# Mutating a nanobody against a Thermodesulfobacteriota cytotoxin

The target was a cytotoxin from Thermodesulfobacteriota: MDSKRTKAFKSLFNNLPDNIKESARKQYKVFLENQSHPSLRRKQVGSTRNNRFKVYEVTICMGYRATYFRDEDVYVWFWIGTHDSFDKRY

The starting nanobody, numbered sequentially along its chain, was: QVQLVESGGGLVQAGGSLRLSCAASGSISSIDIMGWYRQAPGKQRELVAAILVSGIIIYADSVKGRFTLSRDNAKNTVYLQMNSLKPEDTAVYYCNVLSSQEYWGQGTQVTVSS

Folding the sequences together gives this model.
Amino acid sequence: MDSKRTKAFKSLFNNLPDNIKESARKQYKVFLENQSHPSLRRKQVGSTRNNRFKVYEVTICMGYRATYFRDEDVYVWFWIGTHDSFDKRY
Amino acid sequence: QVQLVESGGGLVQAGGSLRLSCAASGSISSIDIMGWYRQAPGKQRELVAAILVSGIIIYADSVKGRFTLSRDNAKNTVYLQMNSLKPEDTAVYYCNVLSSQEYWGQGTQVTVSS
């Protein structure tokens, strides 16, 4: 299993509050052990038109999600952030 | 520093079409992702469609086949062609641009009447 983070993901992650970064790291460990772990609440949220790449969302913590698409055995993480509102909480 | 100009929302009957546009302007060094999210009252914001720097275009499964995202790189603009609209597509649609920071538009209301 190979994971890659896009430039966009790295930028979004770096701007997260420290406690959210910690939660993201913990959830990534859970993901590595069991991609179907209930705490991840993983769901497919999209795909390319030809269904070649499917897009999944996992839960980081209350109000925060991360998304990836799978290219064969490579997991490409491209977004992390809040789903609760348009404006950021703080 | 970066401004997003959204247009194209409105009221339309089920089965109709709308075209949304979002132009990014200002101090933009590079754009990694452009796309659209939507939020209906009482619901969580959800992905609609996005284009990555690689050129990969992704769609929410609920809109795939009905919506088409395209980009004009010279103008830093994305277009969302929304066909075969359903009442469930009713939401505020937000342009999203990720560069060195994440930017959101003000949102444009799309209302699909039955």

Every structure and every effect on binding described here came from computation, not from an experiment.

## CDR2 and the surrounding surface

The first mutant was Y59W+S100G. The nanobody's Y59, in CDR2, shared a backbone hydrogen bond with target S47 and rested against target R49, while S100, in CDR3, grazed target S11 and N15. By the model's reckoning, this was a far weaker binder than the starting design. It could not be placed reliably on the target, so no contacts explained the loss.

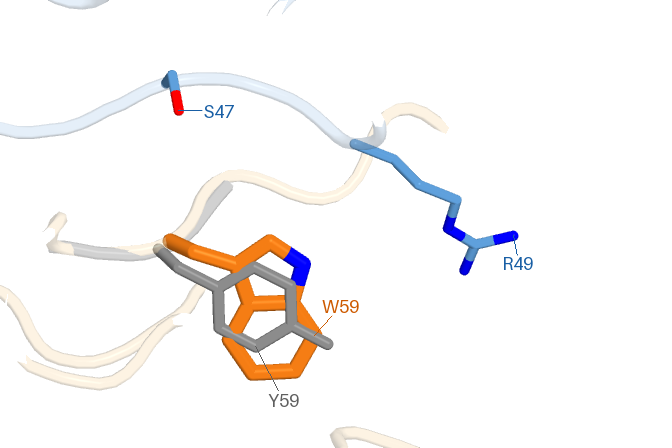
Y59W beside target S47 and R49, with the old side chain gray, the new one orange and target residues blue. Throughout, dashed lines are the polar contacts of just the one model drawn; some don't hold up in repeat predictions, and the text doesn't count them.

I57N+Y59K replaced the same tyrosine along with I57, which brushed target S47, T48 and R49. The pair was predicted to lower affinity sharply, and again no dependable binding pose emerged. A lysine might have been repelled by target R49, though its effect could not be separated from that of I57N.

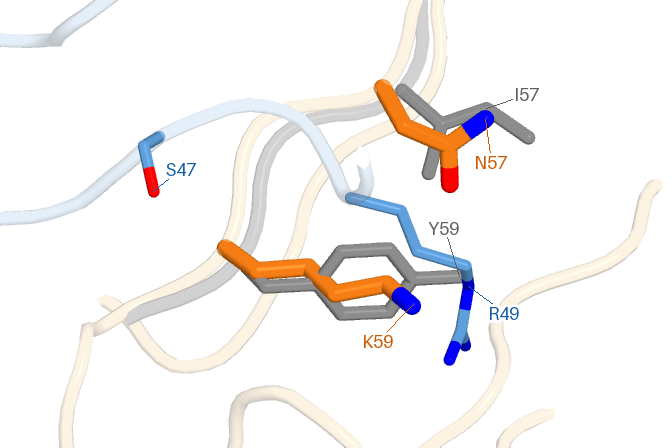
I57N+Y59K laid onto the earlier design's pose, with target S47 and R49.

S54R changed a CDR2 serine that had no consistent contact with the target. With it, the target was expected to be held more tightly, and the mutant became the running best. R54 formed a salt bridge with target D71, and the neighboring V53 gained a contact with target F69. Arginine's long, positive side chain probably reached a carboxylate that serine could not.

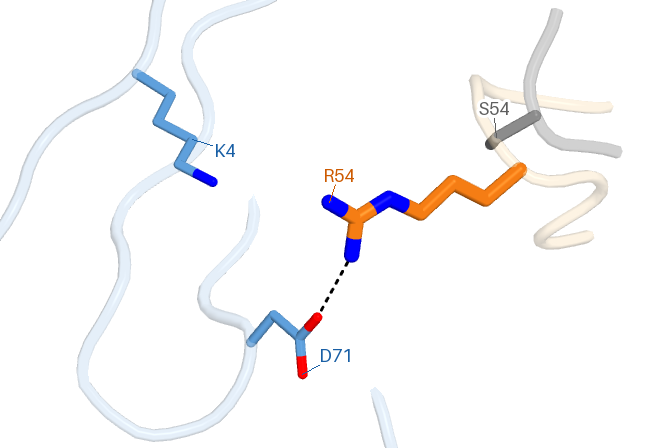
S54R with target K4 and D71.

I56F+I57T altered I56, which lay against target F53 and F69, and its lightly engaged neighbor. The model judged it a weaker binder than the running best. F56 kept both aromatic partners and added target T48, while T57 stayed marginal. The contacts did not explain the decline, but touching more of the target was evidently no guarantee of a better fit.

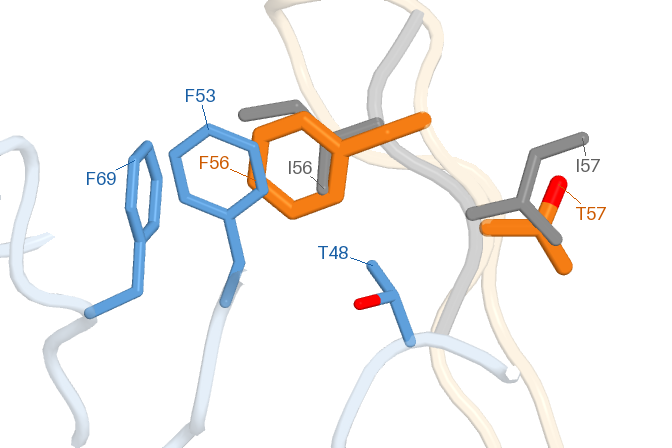
I56F+I57T with target T48, F53 and F69.

I33Q+I56R put polar side chains in place of two isoleucines: I33 of CDR1, which touched target F78, and I56, against target F53 and F69. Computed affinity fell steeply, and the mutant had no trustworthy pose. A plausible reading was that this aromatic patch poorly accommodated an amide or a charge, since both are costly to take out of water.

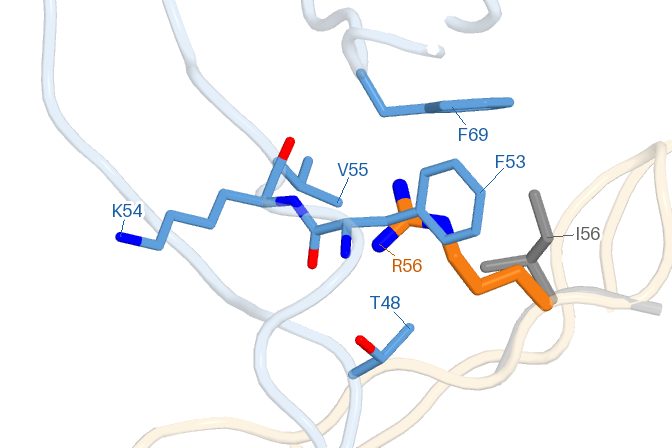
I56R laid onto the earlier design's pose, with target T48, F53, K54, V55 and F69.

Y59F removed only the hydroxyl of Y59, which in the running best both leaned on and hydrogen-bonded to target R49, besides pairing with the backbone of target S47. The predicted hold was about equally tight, and the mutation was not kept. The backbone bond survived, but the R49 contacts disappeared, as did a bond from nanobody T68 to that arginine. Those interactions seemed dispensable, at least with a six-membered ring still in place.

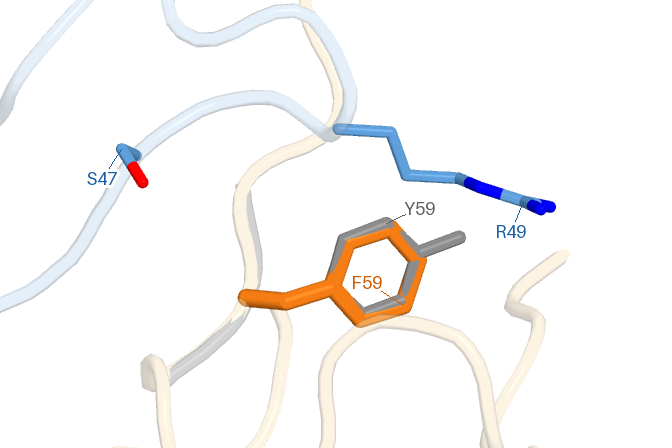
Y59F with target S47 and R49.

## The hydrophobic patch and its rim

L52M+L98D changed two leucines. L52 sat against target F69 and F78, and L98, in CDR3, against target A8, L12 and W79. The model rated this a much weaker binder than the running best and found no convincing pose. Pressing a charged aspartate onto a nonpolar surface was the likelier problem, although the methionine was never tested alone.

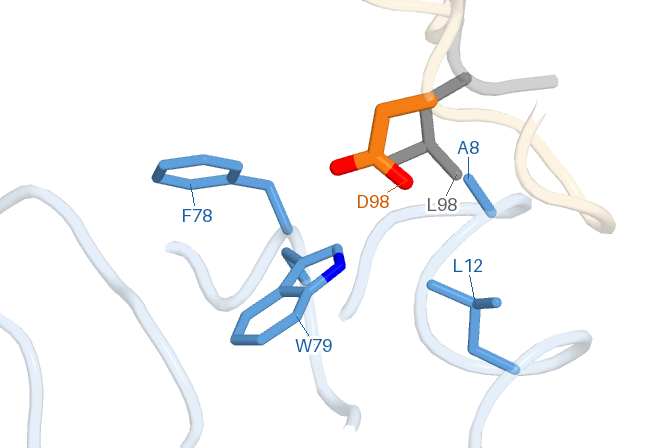
L98D laid onto the earlier design's pose, with target A8, L12, F78 and W79.

I57T+Y59L returned to the peripheral I57 and to the tyrosine that engaged target S47 and R49. The prediction was a large loss of affinity, with no reliable placement on the target. Set beside Y59F, this suggested that hydrophobicity alone was insufficient at position 59 and that ring shape mattered. However, I57T had also appeared in an earlier unfavorable pair and may have contributed.

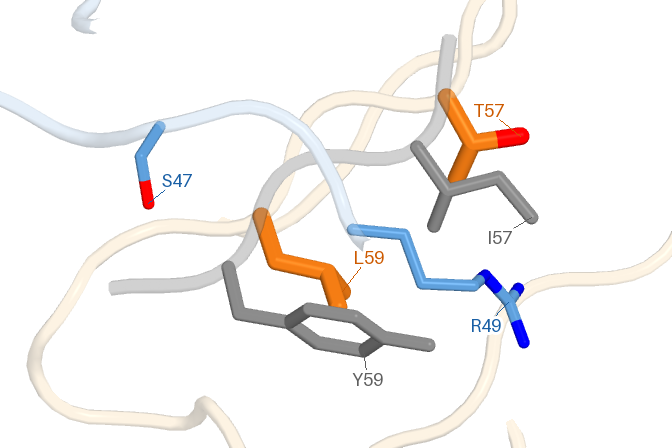
I57T+Y59L with target S47 and R49.

I56T changed only the isoleucine against target F53 and F69. Had it been adopted, the target would have been held more weakly, according to the model. T56 retained F53 but lost F69, and the salt bridge between nanobody R54 and target D71 also vanished. Threonine is branched like isoleucine but smaller and polar, so the full hydrocarbon side chain probably helped to seat this part of the loop.

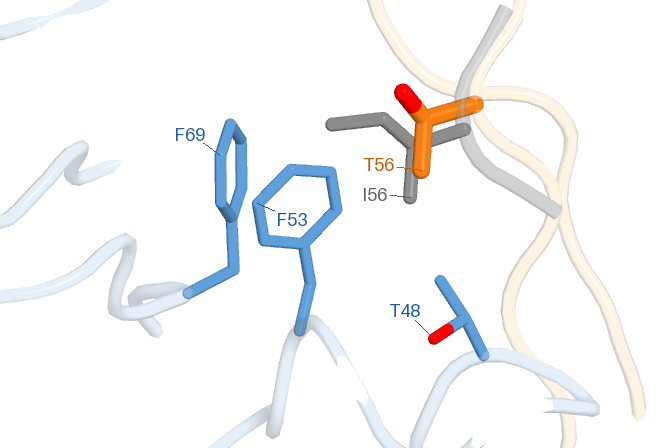
I56T with target T48, F53 and F69.

I57Q+S100N changed two rim residues, one skimming target S47 through R49 and the other target S11. It was modelled as about as good a binder as the running best, which stayed unchanged. Q57 remained marginal, and N100 made a backbone hydrogen bond with target S11. Such a bond may have offered little at an edge where water could supply a similar one.

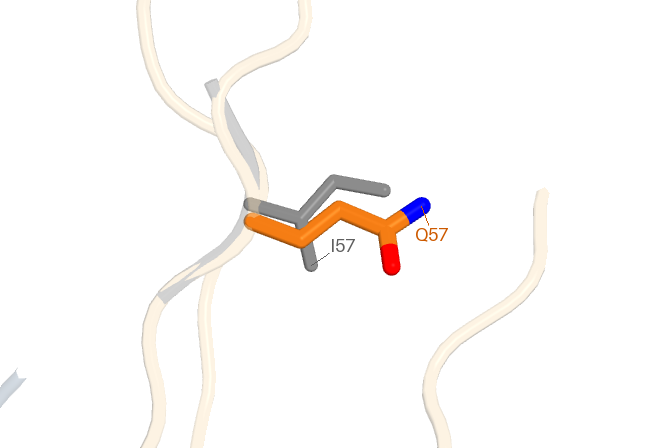
I57Q, with no target residue close enough to be drawn.

V53L+I58L made two conservative swaps. V53 touched target T6 and F69, and I58 touched target S47 and V55. The calculation marked the pair as affinity-lowering. L53 had no lasting contact, L58 kept V55 and traded S47 for target F78, and nanobody D61 gained a hydrogen bond to target Q44. Leucine branches farther from the backbone than valine or isoleucine, which may have spoiled the fit at either site.

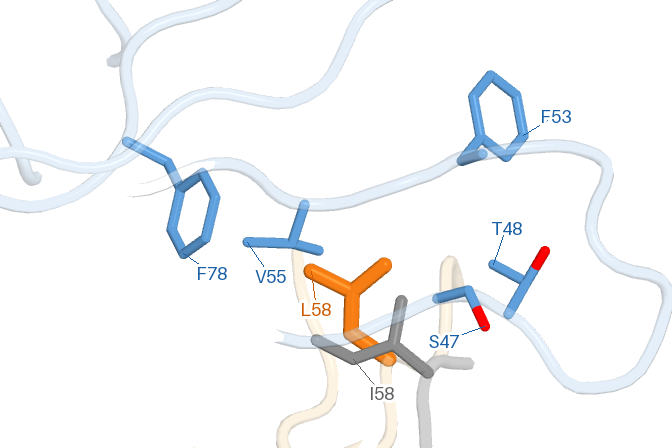
I58L with target S47, T48, F53, V55 and F78.

L52V shortened the leucine that spanned target F69 and F78. The target was predicted to be held about as tightly as before, and leucine stayed. V52 reached only F78, but nanobody I33 picked up target A8 and nanobody I58 picked up target F78. Small adjustments nearby apparently made up for the missing bulk.

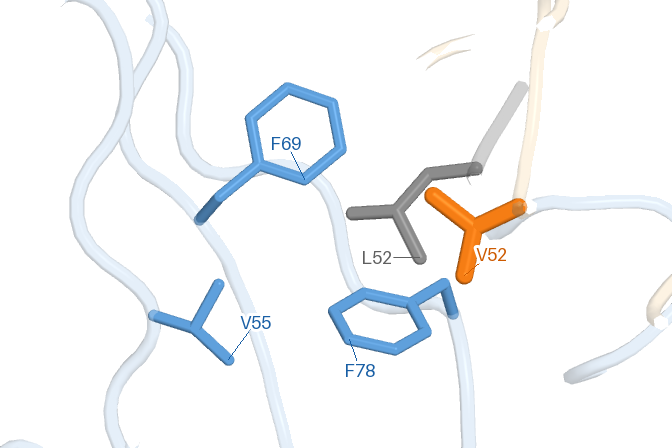
L52V with target V55, F69 and F78.

R54P+I56V replaced the arginine paired with target D71 and trimmed the isoleucine on target F53 and F69. In the model, this mutant bound more weakly than the running best. V56 still met both rings, whereas P54 made no steady contact. Loss of the salt bridge was the simplest explanation, consistent with S54R, though proline's rigidity or the smaller valine could also have mattered.

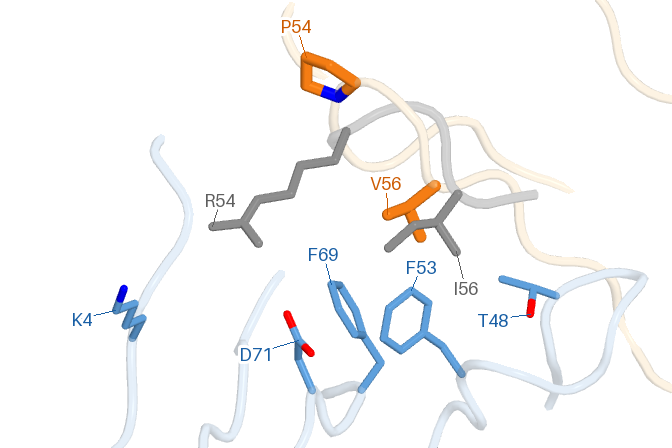
R54P+I56V with target K4, T48, F53, F69 and D71.

## CDR1 and the target's N-terminal helix

D32T+L52A changed two well-connected residues. D32, in CDR1, hydrogen-bonded to target T6 and the backbone of target A8, also resting against that alanine, while L52 covered target F69 and F78. Predicted affinity dropped greatly. T32 only grazed A8 and A52 lost regular contact, although nanobody D61 gained a bond to target Q44. Giving up two footholds at once probably accounted for the size of the loss.

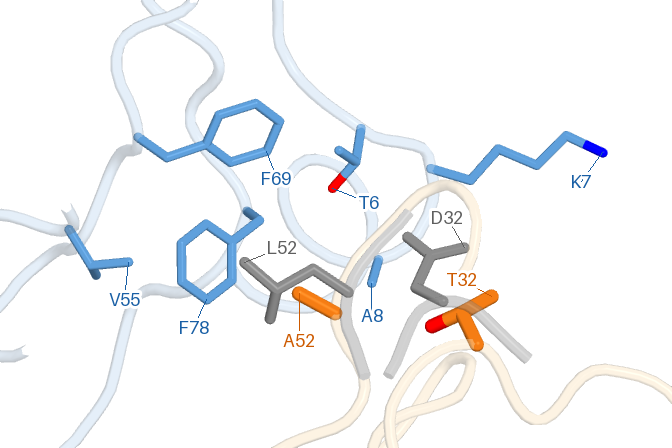
D32T+L52A with target T6, K7, A8, V55, F69 and F78.

D32P+S99R replaced that same aspartate and a CDR3 serine in glancing contact with target A8. The expected hold on the target was far weaker. The nanobody took a different pose, with P32 against target T48 and F53, and R99 close to the like-charged target R52. Losing the aspartate's hydrogen bonds may have released the original arrangement, but neither mutation was isolated.

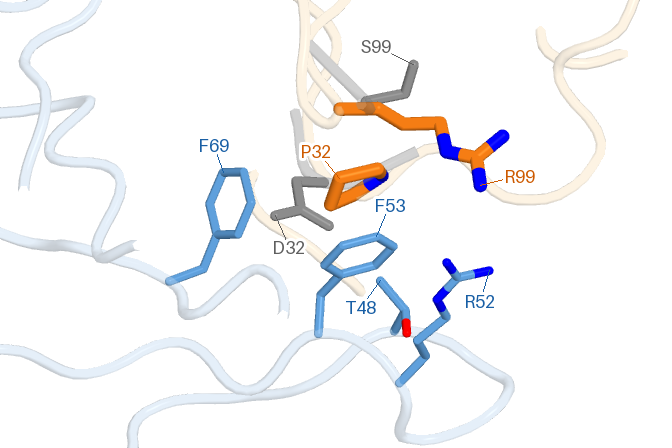
D32P+S99R with target T48, R52, F53 and F69, the old binder laid onto the new pose.

D32E+Q101G lengthened the acid bonded to target T6 and A8, and removed a CDR3 side chain with no stable contact. The model made this a stronger binder than the running best, and both mutations were carried forward alongside S54R. E32 kept the aspartate's interactions, lay against target K7 and hydrogen-bonded to its backbone. G101 brushed target L12, and nanobody L98 lost target A8.

The first turn of a helix exposes backbone NH groups that suit a carboxylate, and glutamate's extra reach may have engaged them better. A contribution from the flexible glycine could not be excluded.

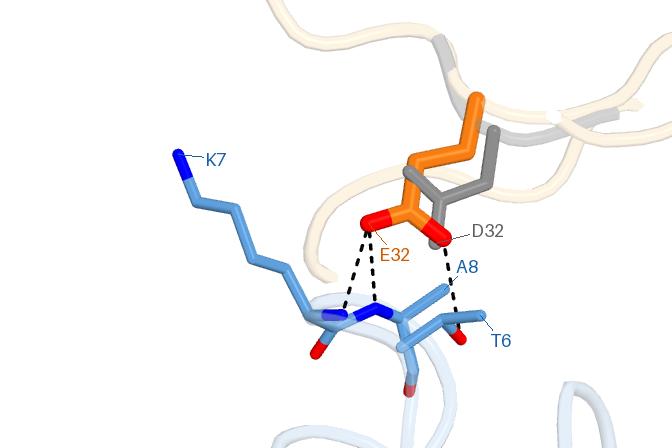
D32E with target T6, K7 and A8.

## Branched side chains on the target's strands

I33V+V53I shrank the residue on target F78 and enlarged one on target F69. The target was predicted to be held more tightly, so this became the running best. V33 only skimmed F78, I53 touched both target T6 and F69, and nanobody E102 settled against target W79. Unlike the leucine tried earlier at position 53, isoleucine added bulk while keeping valine's branch point. That may have helped, though the gain belonged to the pair.

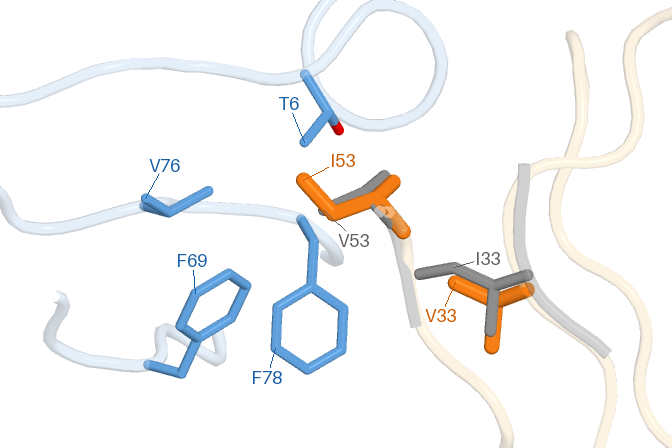
I33V+V53I with target T6, F69, V76 and F78.

I57R+I58V changed the isoleucine loosely adjoining target S47 through R49 and the one resting on target S47 and V55. Computed affinity was roughly preserved, and the pair was not adopted. R57 made only faint contact with target S47 and T48, and V58 kept both partners. Position 57 seemed exposed enough to accept a charge, while valine appeared to supply the shape needed at 58.

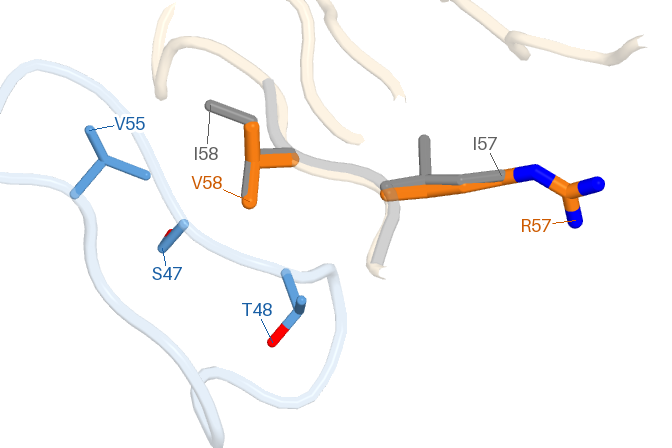
I57R+I58V with target S47, T48 and V55.

## The interface as a whole

The best design was D32E+I33V+V53I+S54R+Q101G. It had a confidently modelled interface and was predicted to bind far better than the starting nanobody.

Its sequence was: QVQLVESGGGLVQAGGSLRLSCAASGSISSIEVMGWYRQAPGKQRELVAAILIRGIIIYADSVKGRFTLSRDNAKNTVYLQMNSLKPEDTAVYYCNVLSSGEYWGQGTQVTVSS

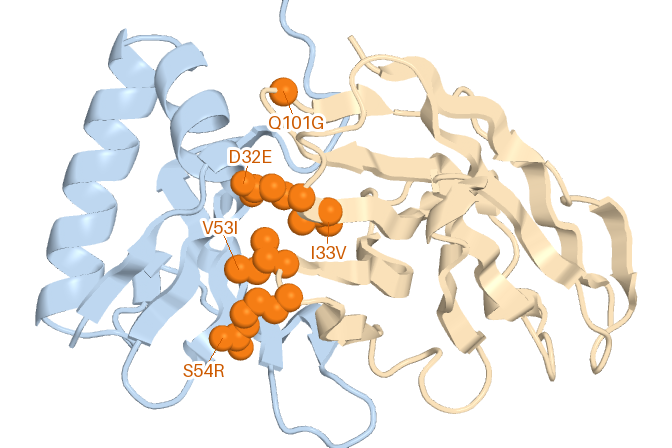
The final complex, with the target pale blue, the nanobody pale orange and side chains that differ from the start as orange spheres.

The predictions favored a hydrophobic CDR2 center flanked by polar anchors. Nanobody positions 52, 53, 56 and 58 covered target F53, V55, F69 and F78 with branched aliphatic side chains: leucine or valine at 52, isoleucine at 53 (tested with valine at 33), isoleucine at 56, and isoleucine or valine at 58. In CDR3, the best design retained L98 and E102 against target W79.

Around that center, the model preferred arginine at 54 for target D71, glutamate at 32 (tested with glycine at 101) for the start of the target's helix, and tyrosine or phenylalanine at 59, whose backbone paired with target S47. Framework residues K64, F67 and T68, never mutated, added hydrogen bonds to the target's S47 to N51 stretch. Positions 57 and 100 accepted some polar replacements without predicted gain.

The predictions argued against polar or bulkier residues at 56. Less certainly, because the mutations came in pairs, they disfavored a charge at 98, alanine at 52, leucines at 53 and 58 together, losing the acid at 32, and tryptophan, lysine or leucine at 59.